Client: The target is the IIA component of an L-Asc family PTS system from Clostridium: MIEKIINKDVVEVNVEVENWEGAVKAAGDILVKNNKVKETYIEAMIDTVKAIGPYIVMAPGIAMPHARPECGVIDGGISIITLKEPVNFGNKEFDPVKLIFALCAKESESHIELLKDLSVILDDDKVIEKCSNIKTKDELIEILLESYKNNK

The starting minibinder is: NKLKEFMERYTAYMRELKRLKEEGASEEEFQKVVEELLELFRDFLGMSEEEFEKMKEDLKEIHPRSVKSVRIFFEVYLVFHYDFKKYEENQ

Predicted complex (target, then binder):
């Protein structure tokens, strides 16, 4: 599953943003470009961060913004970005955030396999370290897929 | 309010999971807290028996063993099943 989803169309590296809202928008814009969500989904993700903020930071340096399927999801997908400069989402334990996985899913689809695959990657403490000096999409993709392959 | 109280209880459980891992507690002790989190979610979301059984099946399939994997499961579940906008409008 994850190996078919992680490709150049879903990743951007060293994205410049001013704050966490800009980071969520940058990740959401990839989902919009790929026809996975409507623009309204980006606002829904921002609203979710405002409501529960620190809890979408899932691991040191890593956030997983997402919102309810009803908020503009066209099809299931993921976007993955690294930030040129890390930003704070408000999580005292795991901030600042450099790596973002934005998720979207339809109610009619199972999310469990994607979450299981992502959990394998997120449990690998070396992923965020390896992402600190990457320069290309291919480097990010390789880091993520090798982590999955080695730890599944 | 109810959401704030829920998040405080959830946070306390997550701190307990972290403490158990730091102390080298058994997998059985860890999974007991995960089961308490299931009950917390059942109560907060007012889940039907069918919904709760599905959540338990999904949790069993993932079988989270780390604090990070538990966080991913429950927080994604919360966002997918709790309408934060409707809650604010009805206050």
């Amino acid at each position: 599953m994850i190996e078919k989803i992680i490709n150049k169309d879903v990743v951007e590296v060293n994205v410049e943003v001013e704050n966490w809202e800009g980071a969520v928008k940058a990740a959401g814009d990839i989902l919009v470009k790929n026809n996975k969500v409507k623009e309204t989904y980006i606002e829904a993700m921002i609203d979710t961060v405002k409501a529960i903020g620190p809890y979408i930071v899932m691991a040191p340096g890593i956030a997983m913004p997402h919102a309810r399927p009803e908020c503009g999801v066209i099809d299931g997908g993921i976007s993955i970005i690294t930030l040129k400069e890390p930003v704070n989402f408000g999580n005292k334990e795991f901030d600042p955030v450099k790596l973002i996985f934005a998720l979207c899913a339809k109610e009619s689809e199972s999310h469990i396999e994607l979450l299981k695959d992502l959990s394998v990657i997120l449990d690998d403490d070396k992923v965020i370290e390896k992402c600190s000096n990457i320069k290309t999409k291919d480097e990010l993709i390789e880091i993520l897929l090798e982590s999955y392959k080695n730890n599944k | 309010n109810k959401l704030k109280e829920f998040m405080e209880r959830y946070t306390a459980y997550m701190r307990e999971l972290k403490r158990l891992k730091e102390e080298g507690a058994s997998e059985e002790e860890f999974q007991k807290v995960v089961e308490e989190l299931l009950e917390l979610f059942r109560d907060f979301l007012g889940m039907s028996e069918e919904e709760f059984e599905k959540m338990k099946e999904d949790l069993k399939e993932i079988h989270p063993r780390s604090v990070k994997s538990v966080r991913i499961f429950f927080e994604v579940y919360l966002v997918f099943h709790y309408d934060f906008k409707k809650y604010e409008e009805n206050q």

Where do they meet?

Consultant: The binder's fourth helix lies across target Y55, M58, H66, L115 and L122. Its first helix reaches Y55 and E93, its third I112, and its fifth D47 and A51. All structures and binding effects here are computed, not measured.

Client: The first trial is F80Y, where the binder's phenylalanine touches target H66, P69, A105 and H111. What happens?

Consultant: Predicted binding is essentially unchanged, so the parent sequence stays. Tyrosine trades P69 for A67 and adds a backbone hydrogen bond with target R68. The hydroxyl seems merely tolerated.

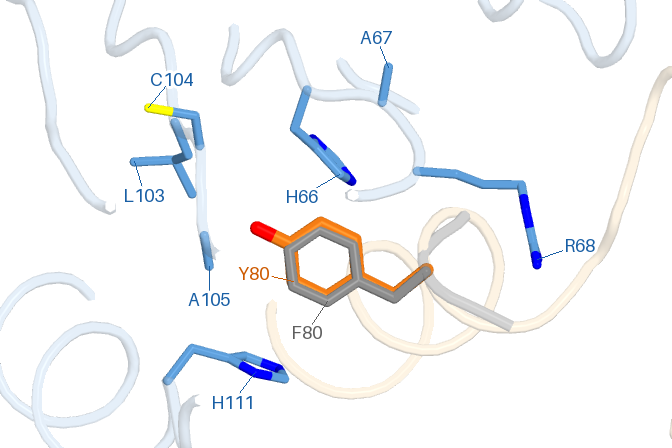
F80Y near target H66, A105 and H111, with the old side chain gray, the new one orange and target residues blue. These views use one predicted model apiece and draw its polar contacts as dashes; the description keeps to bonds found in a majority of the models.

Client: What about F80Q with I72M? That isoleucine rests against target M58, S119 and L122.

Consultant: The predicted effect is positive, and both swaps enter the parent sequence. Methionine leaves M58 but reaches target M64 and L115, while glutamine hydrogen-bonds to H111. A flexible nonpolar chain may fit this hollow better, though neither swap can be credited separately.

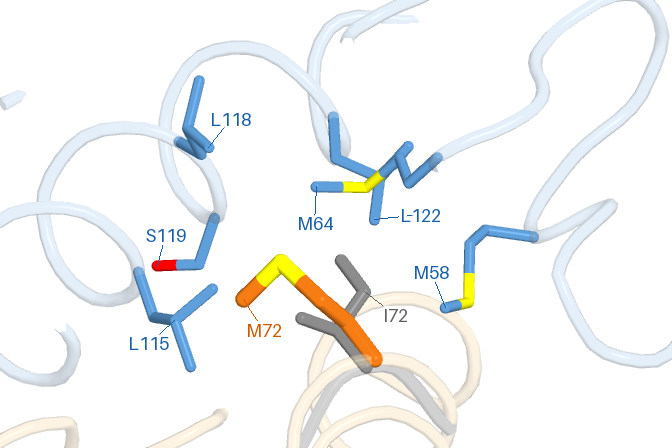
I72M among target M58, M64, L115 and L122.

Client: And E75I, where glutamate lies against target Y55 and M58?

Consultant: A predicted gain, carried forward. Isoleucine keeps both neighbors and adds target I56. It probably fits this nonpolar patch closely while avoiding the cost of burying a charge.

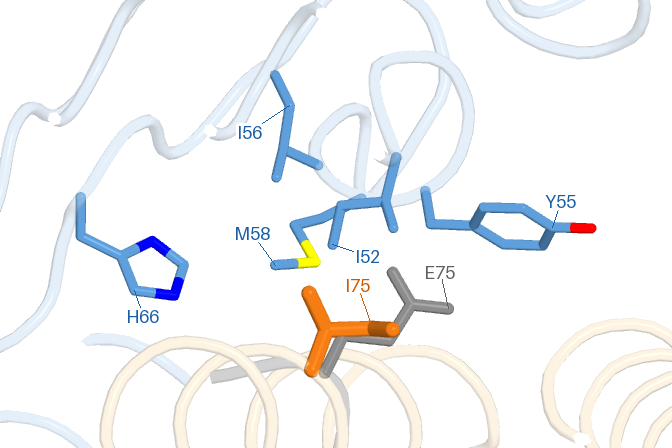
E75I beside target Y55, I56 and M58.

Client: How does R71I fare? The arginine touches target M58 and F94 and hydrogen-bonds to M58's backbone.

Consultant: Predicted binding is far weaker, so arginine stays. Isoleucine only grazes M58, losing F94 and the hydrogen bond. The position apparently needs arginine's reach and polar tip.

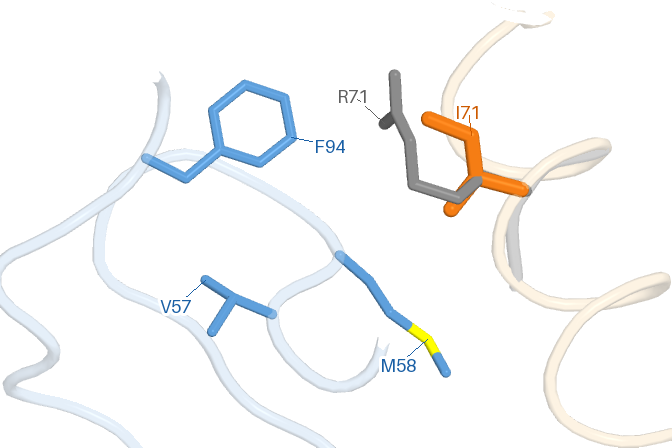
R71I near target M58 and F94.

Client: E88S changes a glutamate with no lasting target contact. Does it matter?

Consultant: The predicted effect is neutral, and the swap is dropped. Serine makes no lasting contact either, which likely explains it.

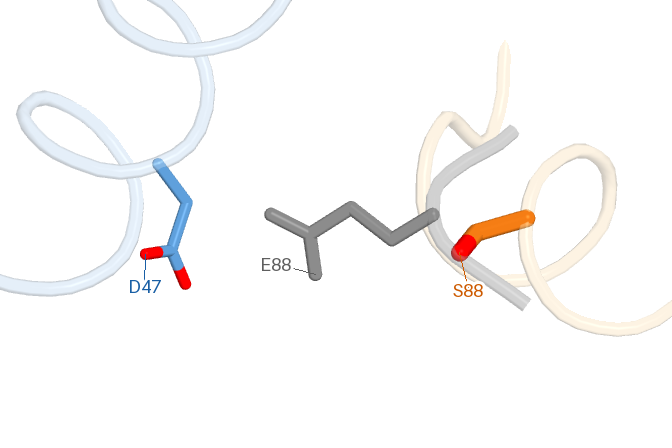
E88S near target D47.

Client: Take K18E, E61K, K68M and L78Y together. Binder K18 forms a salt bridge with target E93, and E61 touches I112. K68 bridges to D125 and touches A59 and L122, while L78 only brushes I52.

Consultant: This is a poorer predicted binder, so none is kept. Binder K61 still touches I112, Y78 settles against I52, and M68 adds M58. But both salt bridges vanish, and E18 faces E93's like charge. Electrostatics is a plausible cause, though no swap is isolated.

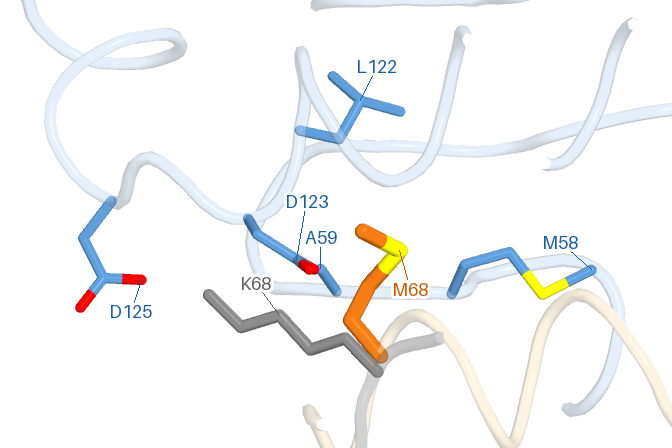
K68M near target A59, L122 and D125.

Client: What of T11D, whose threonine hydrogen-bonds to target Y55?

Consultant: Predicted binding is stronger, and D11 joins the parent sequence. Aspartate keeps the bond and also rests against Y55. Its carboxylate may be a better acceptor for the tyrosine hydroxyl.

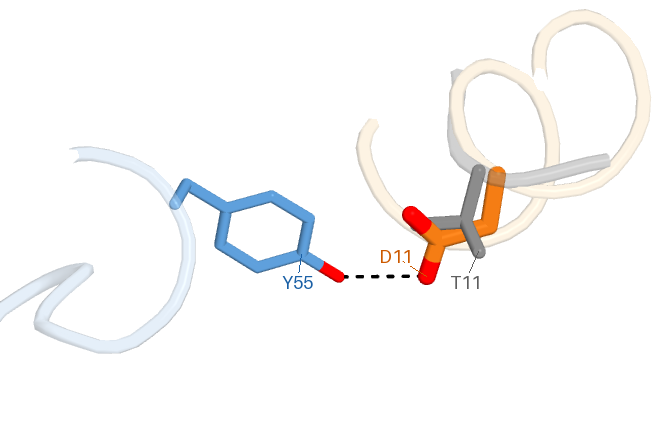
T11D beside target Y55.

Client: And I75L, where isoleucine meets target Y55, I56 and M58?

Consultant: A large predicted loss, so isoleucine remains. Leucine gains a backbone hydrogen bond with target H66 but loses I56. The two side chains are isomers, which suggests that shape matters here beyond hydrophobicity.

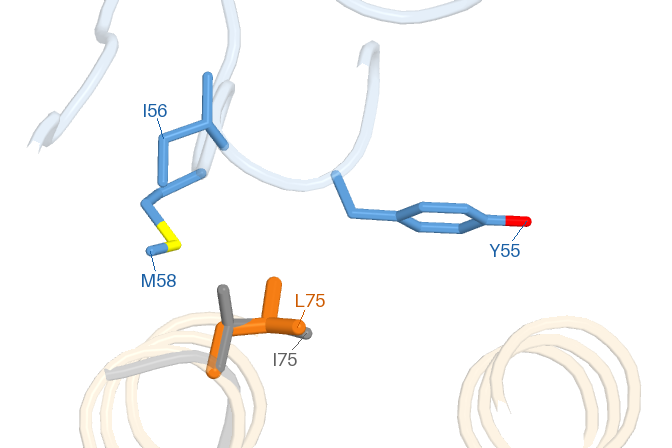
I75L beside target Y55, I56 and M58.

Client: F84M replaces a ring lying on target A51 and I52. What follows?

Consultant: Predicted binding holds level, and the parent sequence stands. Methionine retains only A51, so the ring appears dispensable.

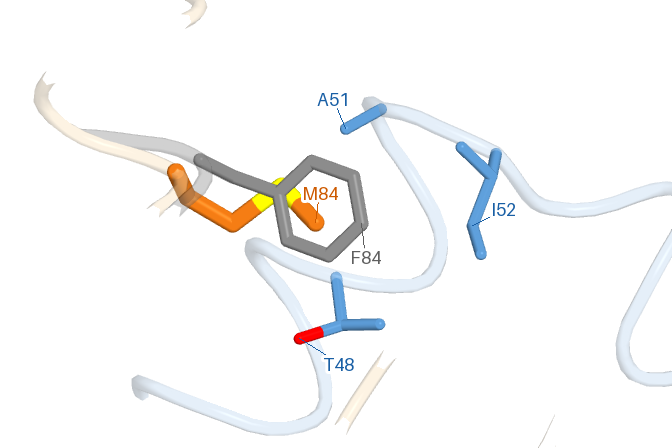
F84M near target T48, A51 and I52.

Client: What about E88L, at the glutamate lacking a steady partner?

Consultant: There is no clear predicted change, and it is not adopted. Leucine reaches target D47, K50 and A51, while binder D83 gains a salt bridge with target R68. The contacts don't explain why these additions bring no benefit.

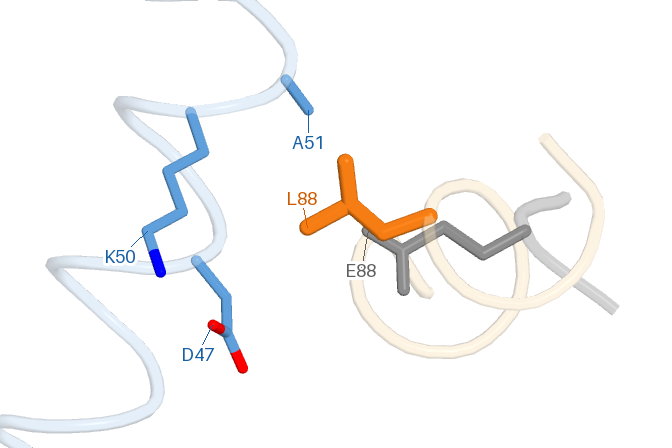
E88L near target D47, K50 and A51.

Client: And E61Y? The glutamate touches target I112 and has a backbone hydrogen bond with K116.

Consultant: The predicted effect is negligible, so glutamate stays. Tyrosine keeps those interactions and spreads over target E113 and K116, perhaps too exposed a surface to reward it.

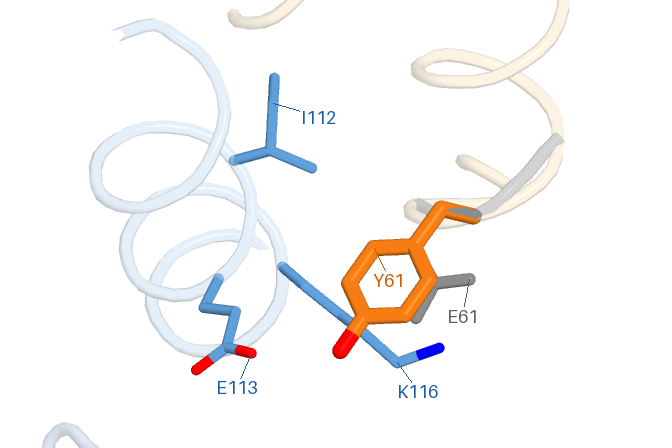
E61Y near target I112, E113 and K116.

Client: Does E61W, replacing that same glutamate, differ?

Consultant: Predicted binding again stays about even, leaving the parent sequence intact. Tryptophan lies against target I112 and K116 and preserves the backbone bond. Extra bulk seems to buy little here.

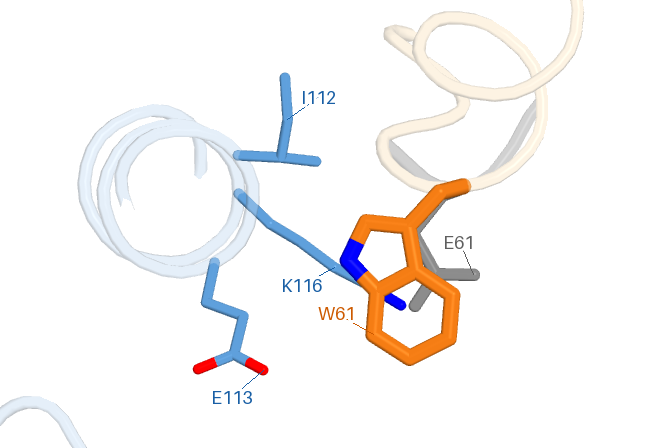
E61W near target I112, E113 and K116.

Client: Now Q31R with F84M. The glutamine has no steady target contact, and the phenylalanine touches A51 and I52.

Consultant: Neither a predicted gain nor a loss, and neither swap is retained. Arginine finds no partner and methionine covers the same residues as the ring, so the interface likely changes little.

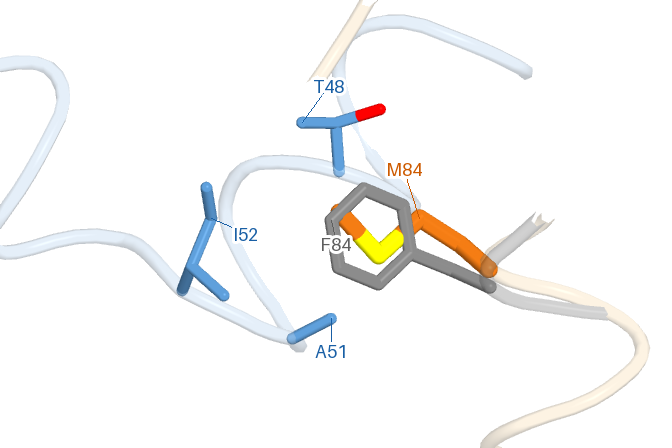
F84M beside target T48, A51 and I52.

Client: How about K68R? The lysine touches target A59 and L122, hydrogen-bonds to L122's backbone and pairs with D125.

Consultant: It is a comparable predicted binder, and lysine stays. Arginine reproduces those interactions, although the binder's hydrogen bonds to target D123 and H111 lapse. Either positive side chain seems to serve.

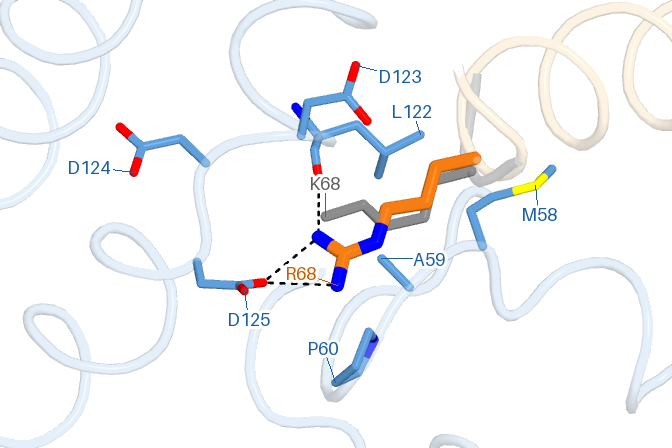
K68R near target A59, L122 and D125.

Client: Consider M7L, H81K, F84M and E88L together. Binder M7 touches target Y55, H81 has a backbone hydrogen bond with R68, F84 covers A51 and I52, and E88 has no steady partner.

Consultant: The predicted effect is positive, and all four are carried forward. Binder L7 keeps Y55, while K81 hardly reaches R68. M84 adds target T48, and L88 meets D47, K50 and A51. Binder D83 also pairs with R68, and Y87 touches A51. Broader coverage of that target helix may help, but F84M and E88L were each neutral alone, so the credit belongs to the set.

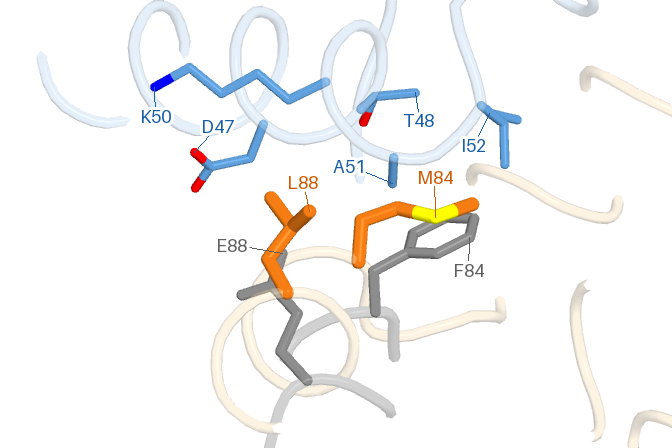
F84M and E88L along target D47, T48, K50, A51 and I52.

Client: Which design is best overall?

Consultant: That last one, a far better predicted binder than the start, with a confidently modelled interface: NKLKEFLERYDAYMRELKRLKEEGASEEEFQKVVEELLELFRDFLGMSEEEFEKMKEDLKEIHPRSVKSVRMFFIVYLVQKYDMKKYLENQ

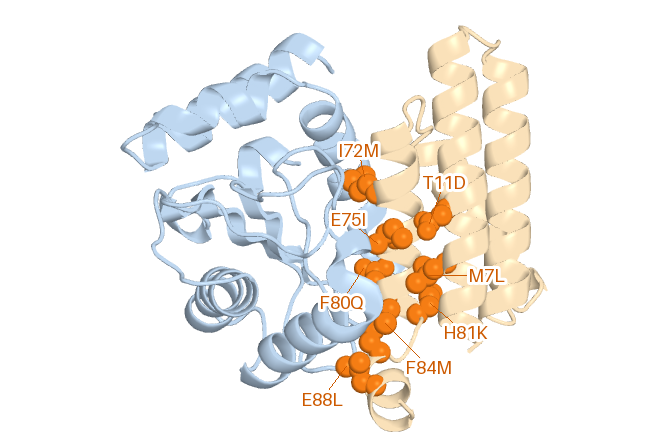
The final complex, with the target pale blue, the binder pale orange and side chains differing from the start as orange spheres.

Client: So what does this target want?

Consultant: The predictions favor a closely fitted fourth helix: isoleucine at binder position 75 against target Y55, I56 and M58, and arginine at 71 reaching M58's backbone and F94. Methionine at 72, in the hollow by target M64 and L115, is favored together with glutamine at 80 near H111.

Around that core, they favor aspartate at 11 for target Y55 and, less certainly, positive charges at 18 and 68 facing E93 and D125. Nonpolar side chains at 84 and 88 help only within a larger set of swaps, and aromatic bulk at 61 adds little. Avoid leucine or glutamate at 75, isoleucine at 71 and, probably, a negative charge facing target E93.